Mutating an antibody Fv against an RNA polymerase alpha C-terminal domain protein

The target is an RNA polymerase alpha subunit C-terminal domain-containing protein from Sphingobacteriaceae.

Target sequence: MPYAEIILNTPITGLEFSEEFKRKAMQLGFHSLTGLLEHQPSELLKFPGFGYRMLTEYISFMEKEKLGKYIMP

Starting Fv, numbered sequentially along each chain: VH: QVQLLESGGGLVQPGGSLRLSCAASGFYLERYEMSWVRQAPGKGLEWVSGIQGFAGKTYYADSVKGRFTISRDNSKNTLYLQMNSLRAEDTAVYYCARLELLDGEDYAYLYWGQGTLVTVSS VL: QSVLTQPPSASGTPGQRVTISCSGSSSIIEDNYISWYQQLPGTAPKLLIYKDNKRPSGVPDRFSGSKSGTSASLAISGLQSEDEADYYCSAYDESLSRAVFGGGTKLTVL

Modelled complex:
Amino acid sequence: MPYAEIILNTPITGLEFSEEFKRKAMQLGFHSLTGLLEHQPSELLKFPGFGYRMLTEYISFMEKEKLGKYIMP
Amino acid sequence: QVQLLESGGGLVQPGGSLRLSCAASGFYLERYEMSWVRQAPGKGLEWVSGIQGFAGKTYYADSVKGRFTISRDNSKNTLYLQMNSLRAEDTAVYYCARLELLDGEDYAYLYWGQGTLVTVSS
Amino acid sequence: QSVLTQPPSASGTPGQRVTISCSGSSSIIEDNYISWYQQLPGTAPKLLIYKDNKRPSGVPDRFSGSKSGTSASLAISGLQSEDEADYYCSAYDESLSRAVFGGGTKLTVL
């Protein structure tokens, strides 16, 4: 599989996120990056418990993994 | 590849106004928290203002709140600092800097511009 | 006035080890990671240490950071003339979405 498909199909709990991020993502029903990618970043901030720290960690991970092109504008 | 370039500094009288710009290249400015940090001549670094990525919530040091406005224009990939009611103590080199979340845990400024000098003098 | 206190100056000779302290309240030092910035004359600050003791890529291992109680320290071993610079400790207070900087320490290499 292409590296991007591997990362996008890996459960969030298996990725290099903080334990706080993993816990809050599961609480909100986000099990993979594809679920997060269905939302504009500003929409994610409106989910209860998904604050700016969560958004920053998500964006930082995607940019580091060279997956920034998948983030909705 | 990441570059930040400040401009708009100059000499201004007390009570005057000035707008600083920070042109970003190599990344989308909208995605990152950006800050202005200033340094008075012979003095230390002082955080001035920040703007969060995306939704763009803004924050200010008490010393500038109500006088300075941070903003950005995503179409120009440029950060701004509108400075009004300038005082002598605002004299400083003004840097823009990109806030990084390092190792998923620590916020620090990895990328800085070269700075632009603002002199407030009667 | 800075909430992070540094000595205004420090000095050493080539090959020595020098330390620069950074002290503050428990709510700043213990509750936050400490970063250190180097500022060479006439240049912008450069990140030297983050997460109390981690070096970004390209920073030599003779620079090290530590933290104990309400005090953080930057240590420079094998001091070199090019280390002559101003050094700032810093914390980003995530709860207030703002950074704080120490007053800075001018390091002179004799």

Every structure and binding outcome here is a prediction drawn from a modeled interface, and none is measured.

The first design alters the starting Fv, our template, with heavy-chain E33->D, L101->A and Y107->R. E33 lies against target Y52, L101 against target R53, T56 and E57, and Y107 against R53. Looking at these mutations, the predicted binding verdict is strongly unfavorable. No reliable complex emerges. Shortening two side chains and placing a positive charge near R53 could each contribute.

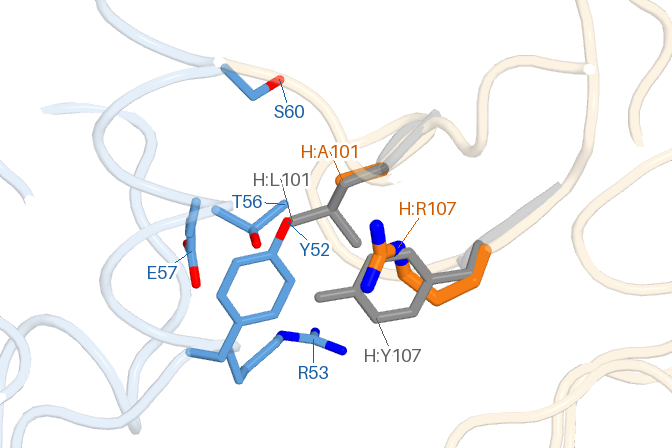
Heavy-chain L101->A and Y107->R overlaid on the template's pose near target Y52, R53, T56 and E57, with old side chains gray, new ones orange and target residues blue. Throughout, dashed lines are the polar contacts of just the one model drawn; the discussion ignores those that don't recur across predictions.

The next design tests heavy-chain F54->L in CDR-H2, where phenylalanine covers target P41, L55 and I59. Adding F54->L to the binder should make binding much weaker. The model cannot place this variant with confidence. Leucine is still hydrophobic, but probably lacks the reach and flat face needed to cover this nonpolar patch.

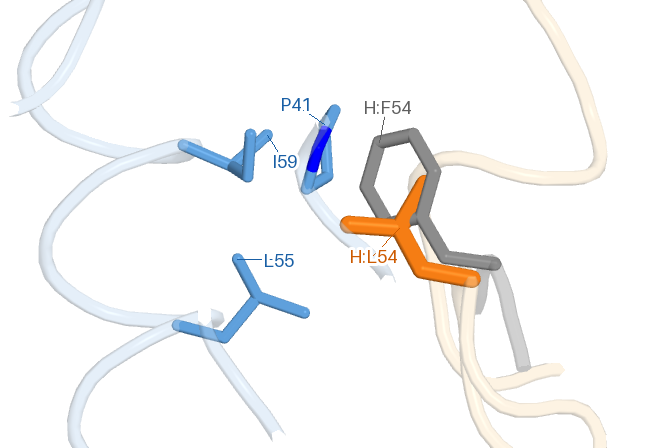
Heavy-chain F54->L overlaid on the template's pose beside target P41, L55 and I59.

Heavy-chain F54->V replaces the same ring, over the same patch, with a short branched side chain. For F54->V, predicted binding to the target is far lower. Its placement is again uncertain, which suggests that hydrophobic character cannot make up for lost volume.

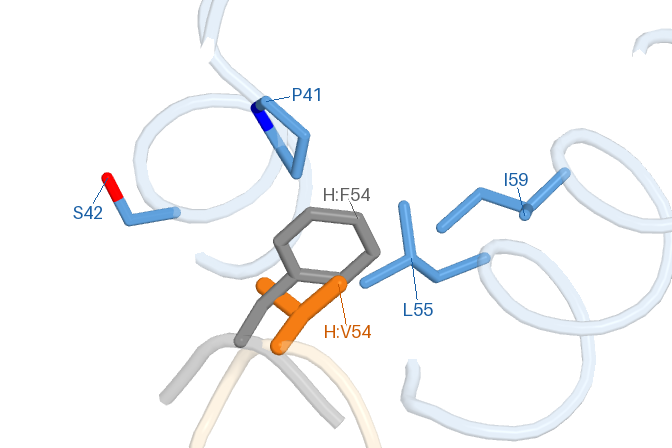
Heavy-chain F54->V with target P41, S42, L55 and I59.

Heavy-chain G53->F, L101->I and G104->A come together next. The backbones of G53 and G104 form hydrogen bonds to target Y52 and R53 respectively, while L101 rests on the helix bearing R53, T56 and E57. Assuming the binder acquires these mutations, the complex is expected to be far less stable. There is no dependable model to inspect. A ring may crowd the close backbone approach at position 53, although the other mutations cannot be excluded.

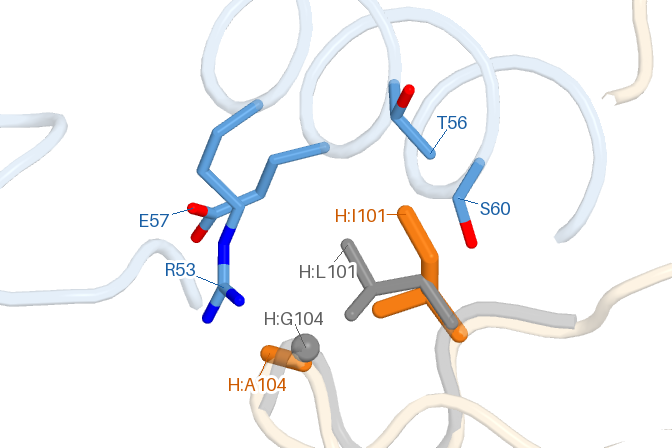
Heavy-chain L101->I and G104->A overlaid on the template's pose near target R53, T56 and E57.

Another design pairs heavy-chain L101->W with Y107->H. Both original CDR-H3 residues touch target R53, and L101 also meets T56 and E57. This variant's predicted affinity for the target decreases sharply. Its binding mode is unresolved. Tryptophan may be too large for the leucine's space, or histidine may give R53 a poorer surface to lie against.

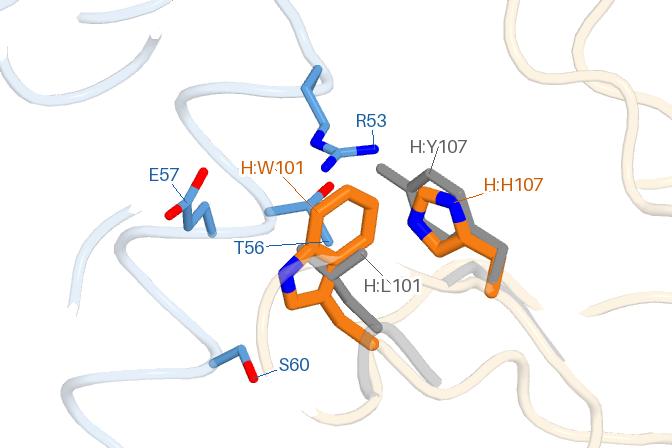
Heavy-chain L101->W and Y107->H overlaid on the template's pose near target R53, T56 and E57.

Light-chain E94->Y changes a CDR-L3 glutamate that lies against target R53 and forms a salt bridge with it. Here is what E94->Y does in the model: it greatly lowers affinity. No convincing complex forms. An aromatic ring can stack with arginine but cannot balance its charge, so the lost salt bridge is a likely cause.

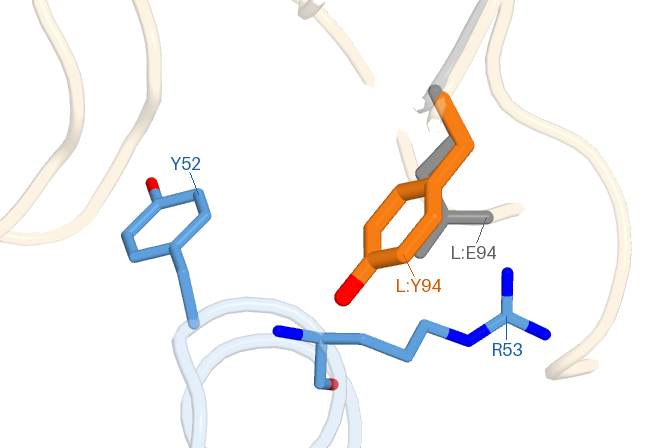
Light-chain E94->Y overlaid on the template's pose beside target Y52 and R53.

Heavy-chain R31->Q falls in CDR-H1. The arginine touches target I59, forms a salt bridge with E63 and donates a hydrogen bond to the backbone of G68. Looking at R31->Q, the computed verdict is strongly unfavorable. The variant has no trustworthy placement. Glutamine is shorter and neutral, and probably gives up these interactions without offering enough surface in return.

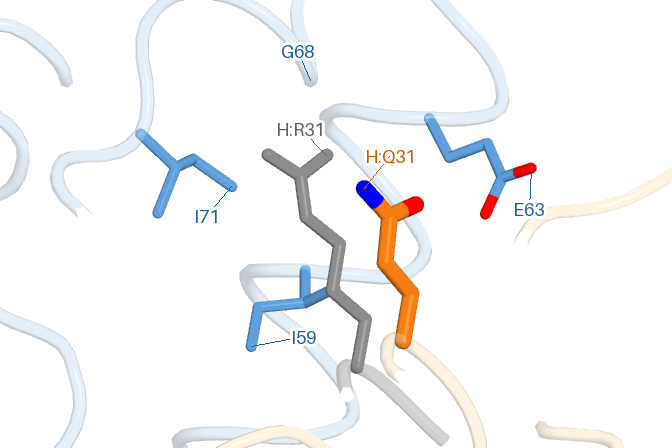
Heavy-chain R31->Q with target I59, E63, G68 and I71.

Heavy-chain Y107->F removes the hydroxyl from the ring lying against target R53. Adding Y107->F should make binding tighter. F107 keeps that contact and also reaches target T56, while light-chain E94 loses its close packing with R53 but retains the salt bridge. Without a hydroxyl to accommodate, the ring may settle more comfortably against the helix. This design becomes the template.

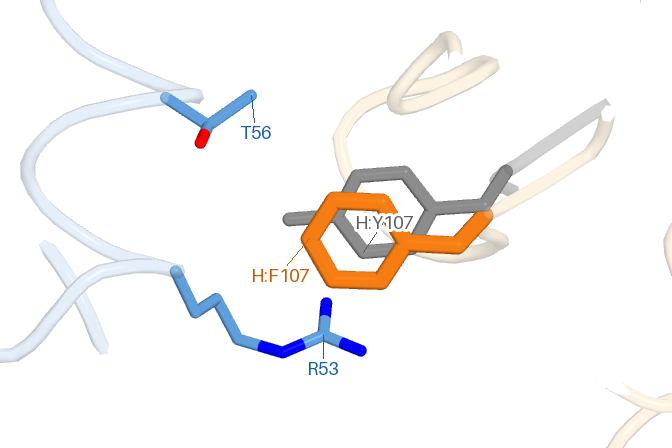
Heavy-chain Y107->F with target R53 and T56.

The following design combines heavy-chain F54->I and E105->N. In the current template, F54 covers target P41 and I59, and the backbone of E105 forms a hydrogen bond to target R53. For this pair, predicted binding is much lower. The model finds no dependable arrangement. The earlier leucine and valine results make loss of the ring a plausible cause, and the effect of E105->N cannot be separated out.

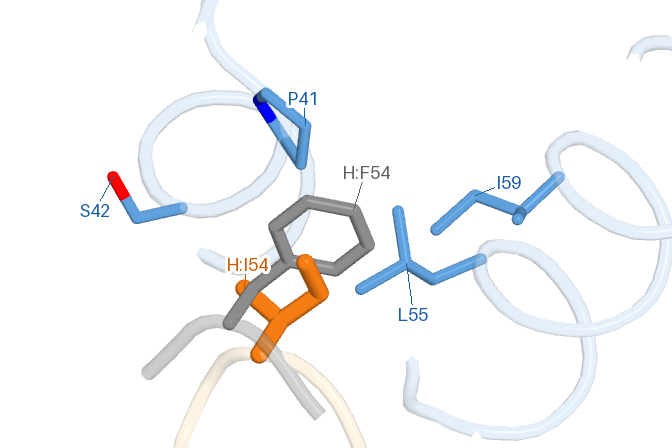
Heavy-chain F54->I with target P41, S42, L55 and I59.

Next come heavy-chain R31->K, F54->T and E105->D. R31 now engages target E63, G68 and I71, while F54 and E105 have the contacts just described. Assuming the binder acquires all three, the modeled complex is far less stable. Its geometry is uncertain. Lysine and aspartate preserve the original charges, so the small, polar threonine facing a nonpolar patch is the leading suspect, though it is not tested alone.

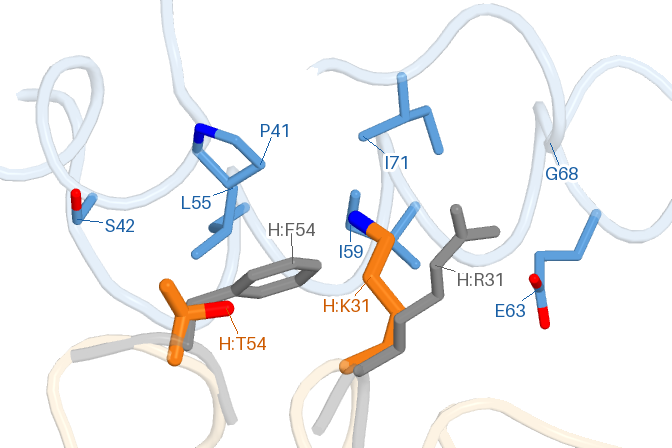
Heavy-chain R31->K and F54->T overlaid on the template's pose near target P41, I59, E63 and G68.

Heavy-chain L101->Y puts a ring where leucine meets target R53, T56 and E57. The L101->Y variant's computed affinity decreases greatly. Tyrosine keeps these contacts and even adds a hydrogen bond to R53. However, heavy-chain E33 loses both its packing and its backbone hydrogen bond with target Y52, and heavy-chain F107 loses R53. The larger side chain seems to displace its neighbors, so a local gain costs more elsewhere.

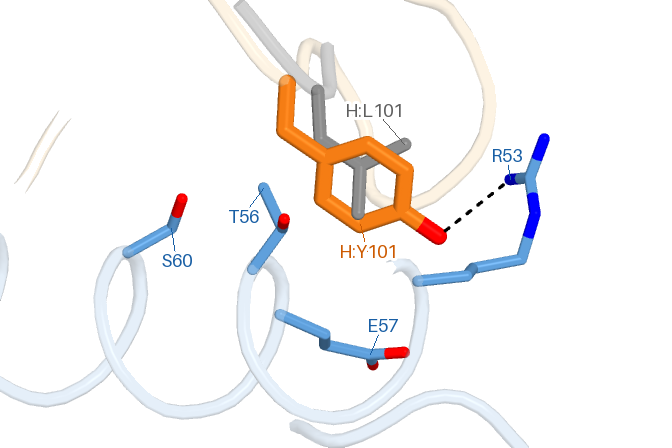
Heavy-chain L101->Y with target R53, T56, E57 and S60.

Heavy-chain E100->D shortens a CDR-H3 residue that has no lasting contact with the target. Here is what E100->D is predicted to do: it keeps affinity about the same. Aspartate also stays clear of the target, and heavy-chain L101 slips away from R53 at little apparent cost. Keeping the charge at a noncontacting position probably disturbs little. The template is unchanged.

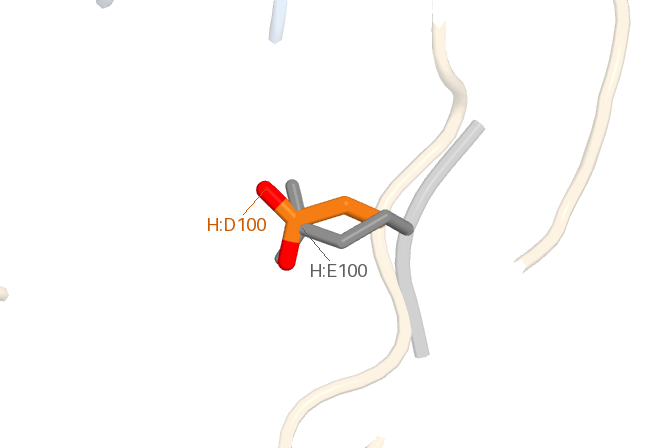
Heavy-chain E100->D, with no target residue near enough to be drawn.

Heavy-chain G104->N is then paired with light-chain R98->A. In this template G104 only grazes target S18, R53 and E57, and R98 makes no consistent contact. Looking at the pair, the predicted verdict is favorable. N104 forms hydrogen bonds to target E57 and to the backbone of E16, lies against E57, and bonds to R53 through its own backbone. Heavy-chain L101 loses contact with R53, and light-chain A98 remains off the interface. The amide, able to donate hydrogen bonds to nearby oxygens, is the likelier source of the gain, although neither mutation is tested alone. Both enter the template.

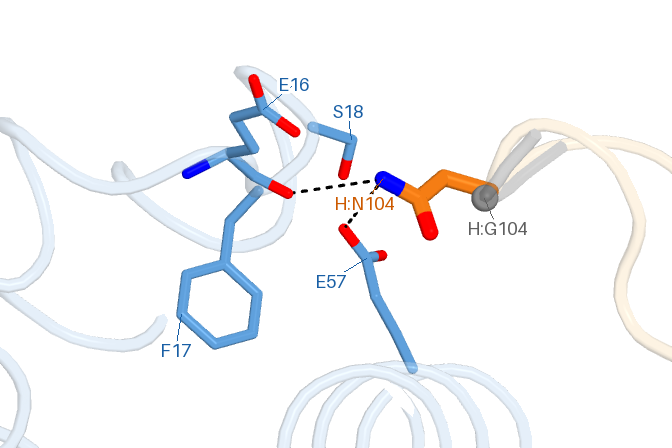
Heavy-chain G104->N with target E16, F17, S18 and E57.

Heavy-chain R31->W comes with light-chain Y92->W and S97->N. R31 holds target E63 through its salt bridge and G68 through packing and a hydrogen bond, while neither light-chain residue regularly meets the target. Adding these mutations should make binding tighter. W31 spreads across target I59, E63, G68 and I71, and heavy-chain Y32 gains contact with E63. The broad indole may repay the lost polar bonds with buried surface, as glutamine apparently could not. The new light-chain residues stay off the target, but could help indirectly. All three are carried forward.

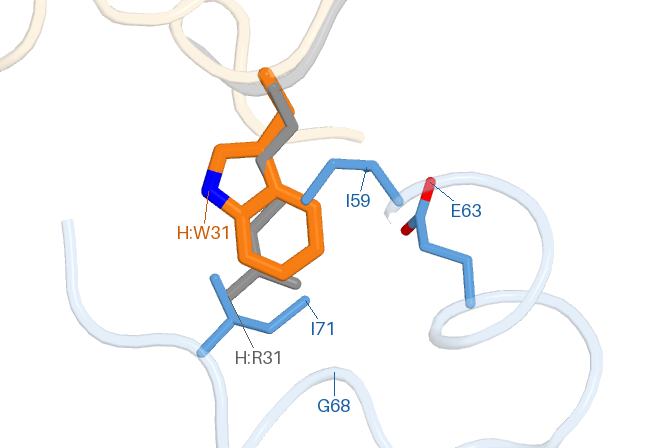
Heavy-chain R31->W with target I59, E63, G68 and I71.

Heavy-chain A55->S, D106->T and F107->G make up the next design. A55 brushes target S42 and L45, D106 brushes R53, and F107 rests against R53 and T56. For this combination, predicted binding is far lower. The Fv cannot be positioned reliably. Removing the ring at 107 takes away the most substantial of these contacts and may loosen the loop, though the other mutations could contribute. The template stands.

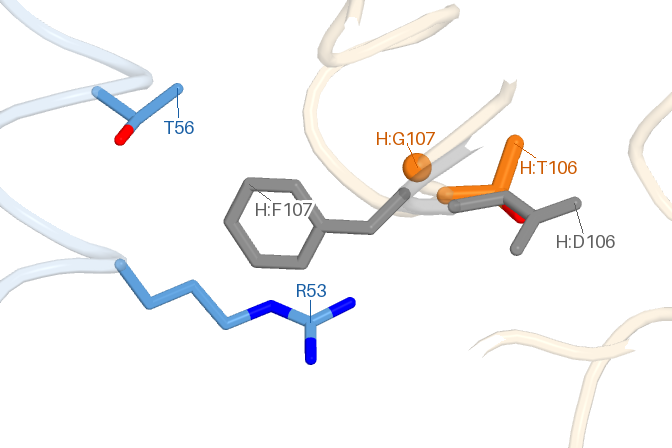
Heavy-chain F107->G and D106->T with target R53 and T56.

The best design overall carries heavy-chain R31->W, G104->N and Y107->F with light-chain Y92->W, S97->N and R98->A. It has a confidently modeled interface and is predicted to bind far better than the starting Fv.

Final sequence: VH: QVQLLESGGGLVQPGGSLRLSCAASGFYLEWYEMSWVRQAPGKGLEWVSGIQGFAGKTYYADSVKGRFTISRDNSKNTLYLQMNSLRAEDTAVYYCARLELLDNEDFAYLYWGQGTLVTVSS VL: QSVLTQPPSASGTPGQRVTISCSGSSSIIEDNYISWYQQLPGTAPKLLIYKDNKRPSGVPDRFSGSKSGTSASLAISGLQSEDEADYYCSAWDESLNAAVFGGGTKLTVL

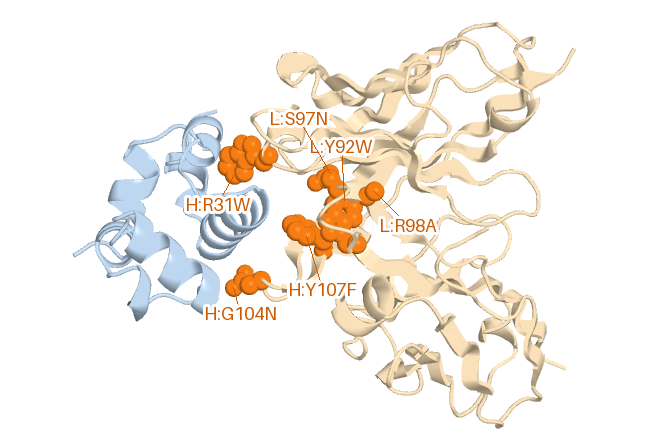
The whole final complex, with the target pale blue, the binder pale orange and side chains that differ from the start as orange spheres.

The predictions favor a binder that follows the target helix from Y52 to E63, with aromatic rings on its nonpolar surfaces. Heavy-chain position 54 wants phenylalanine over target P41 and I59. Position 107 prefers phenylalanine to tyrosine against R53 and T56, and position 31 suits tryptophan across I59, E63, G68 and I71. Position 101 does best with the moderate bulk of leucine against T56 and E57.

Polar partners complete the modeled interface. Target R53 pairs with the acidic light-chain E94 and the backbone of heavy-chain E105. Target E57 and the backbone of E16 suit the amide of heavy-chain N104, and target E63 forms a hydrogen bond with heavy-chain Y32. Target Y52 is held by heavy-chain E33, Q52 and the backbone of G53.

The predictions argue against smaller side chains at heavy-chain 54, a large ring at heavy-chain 101, glutamine at heavy-chain 31 and tyrosine in place of the acid at light-chain 94. Adding bulk at heavy-chain 53 or removing the ring at 107 also looks risky, though that evidence comes only from combined mutations.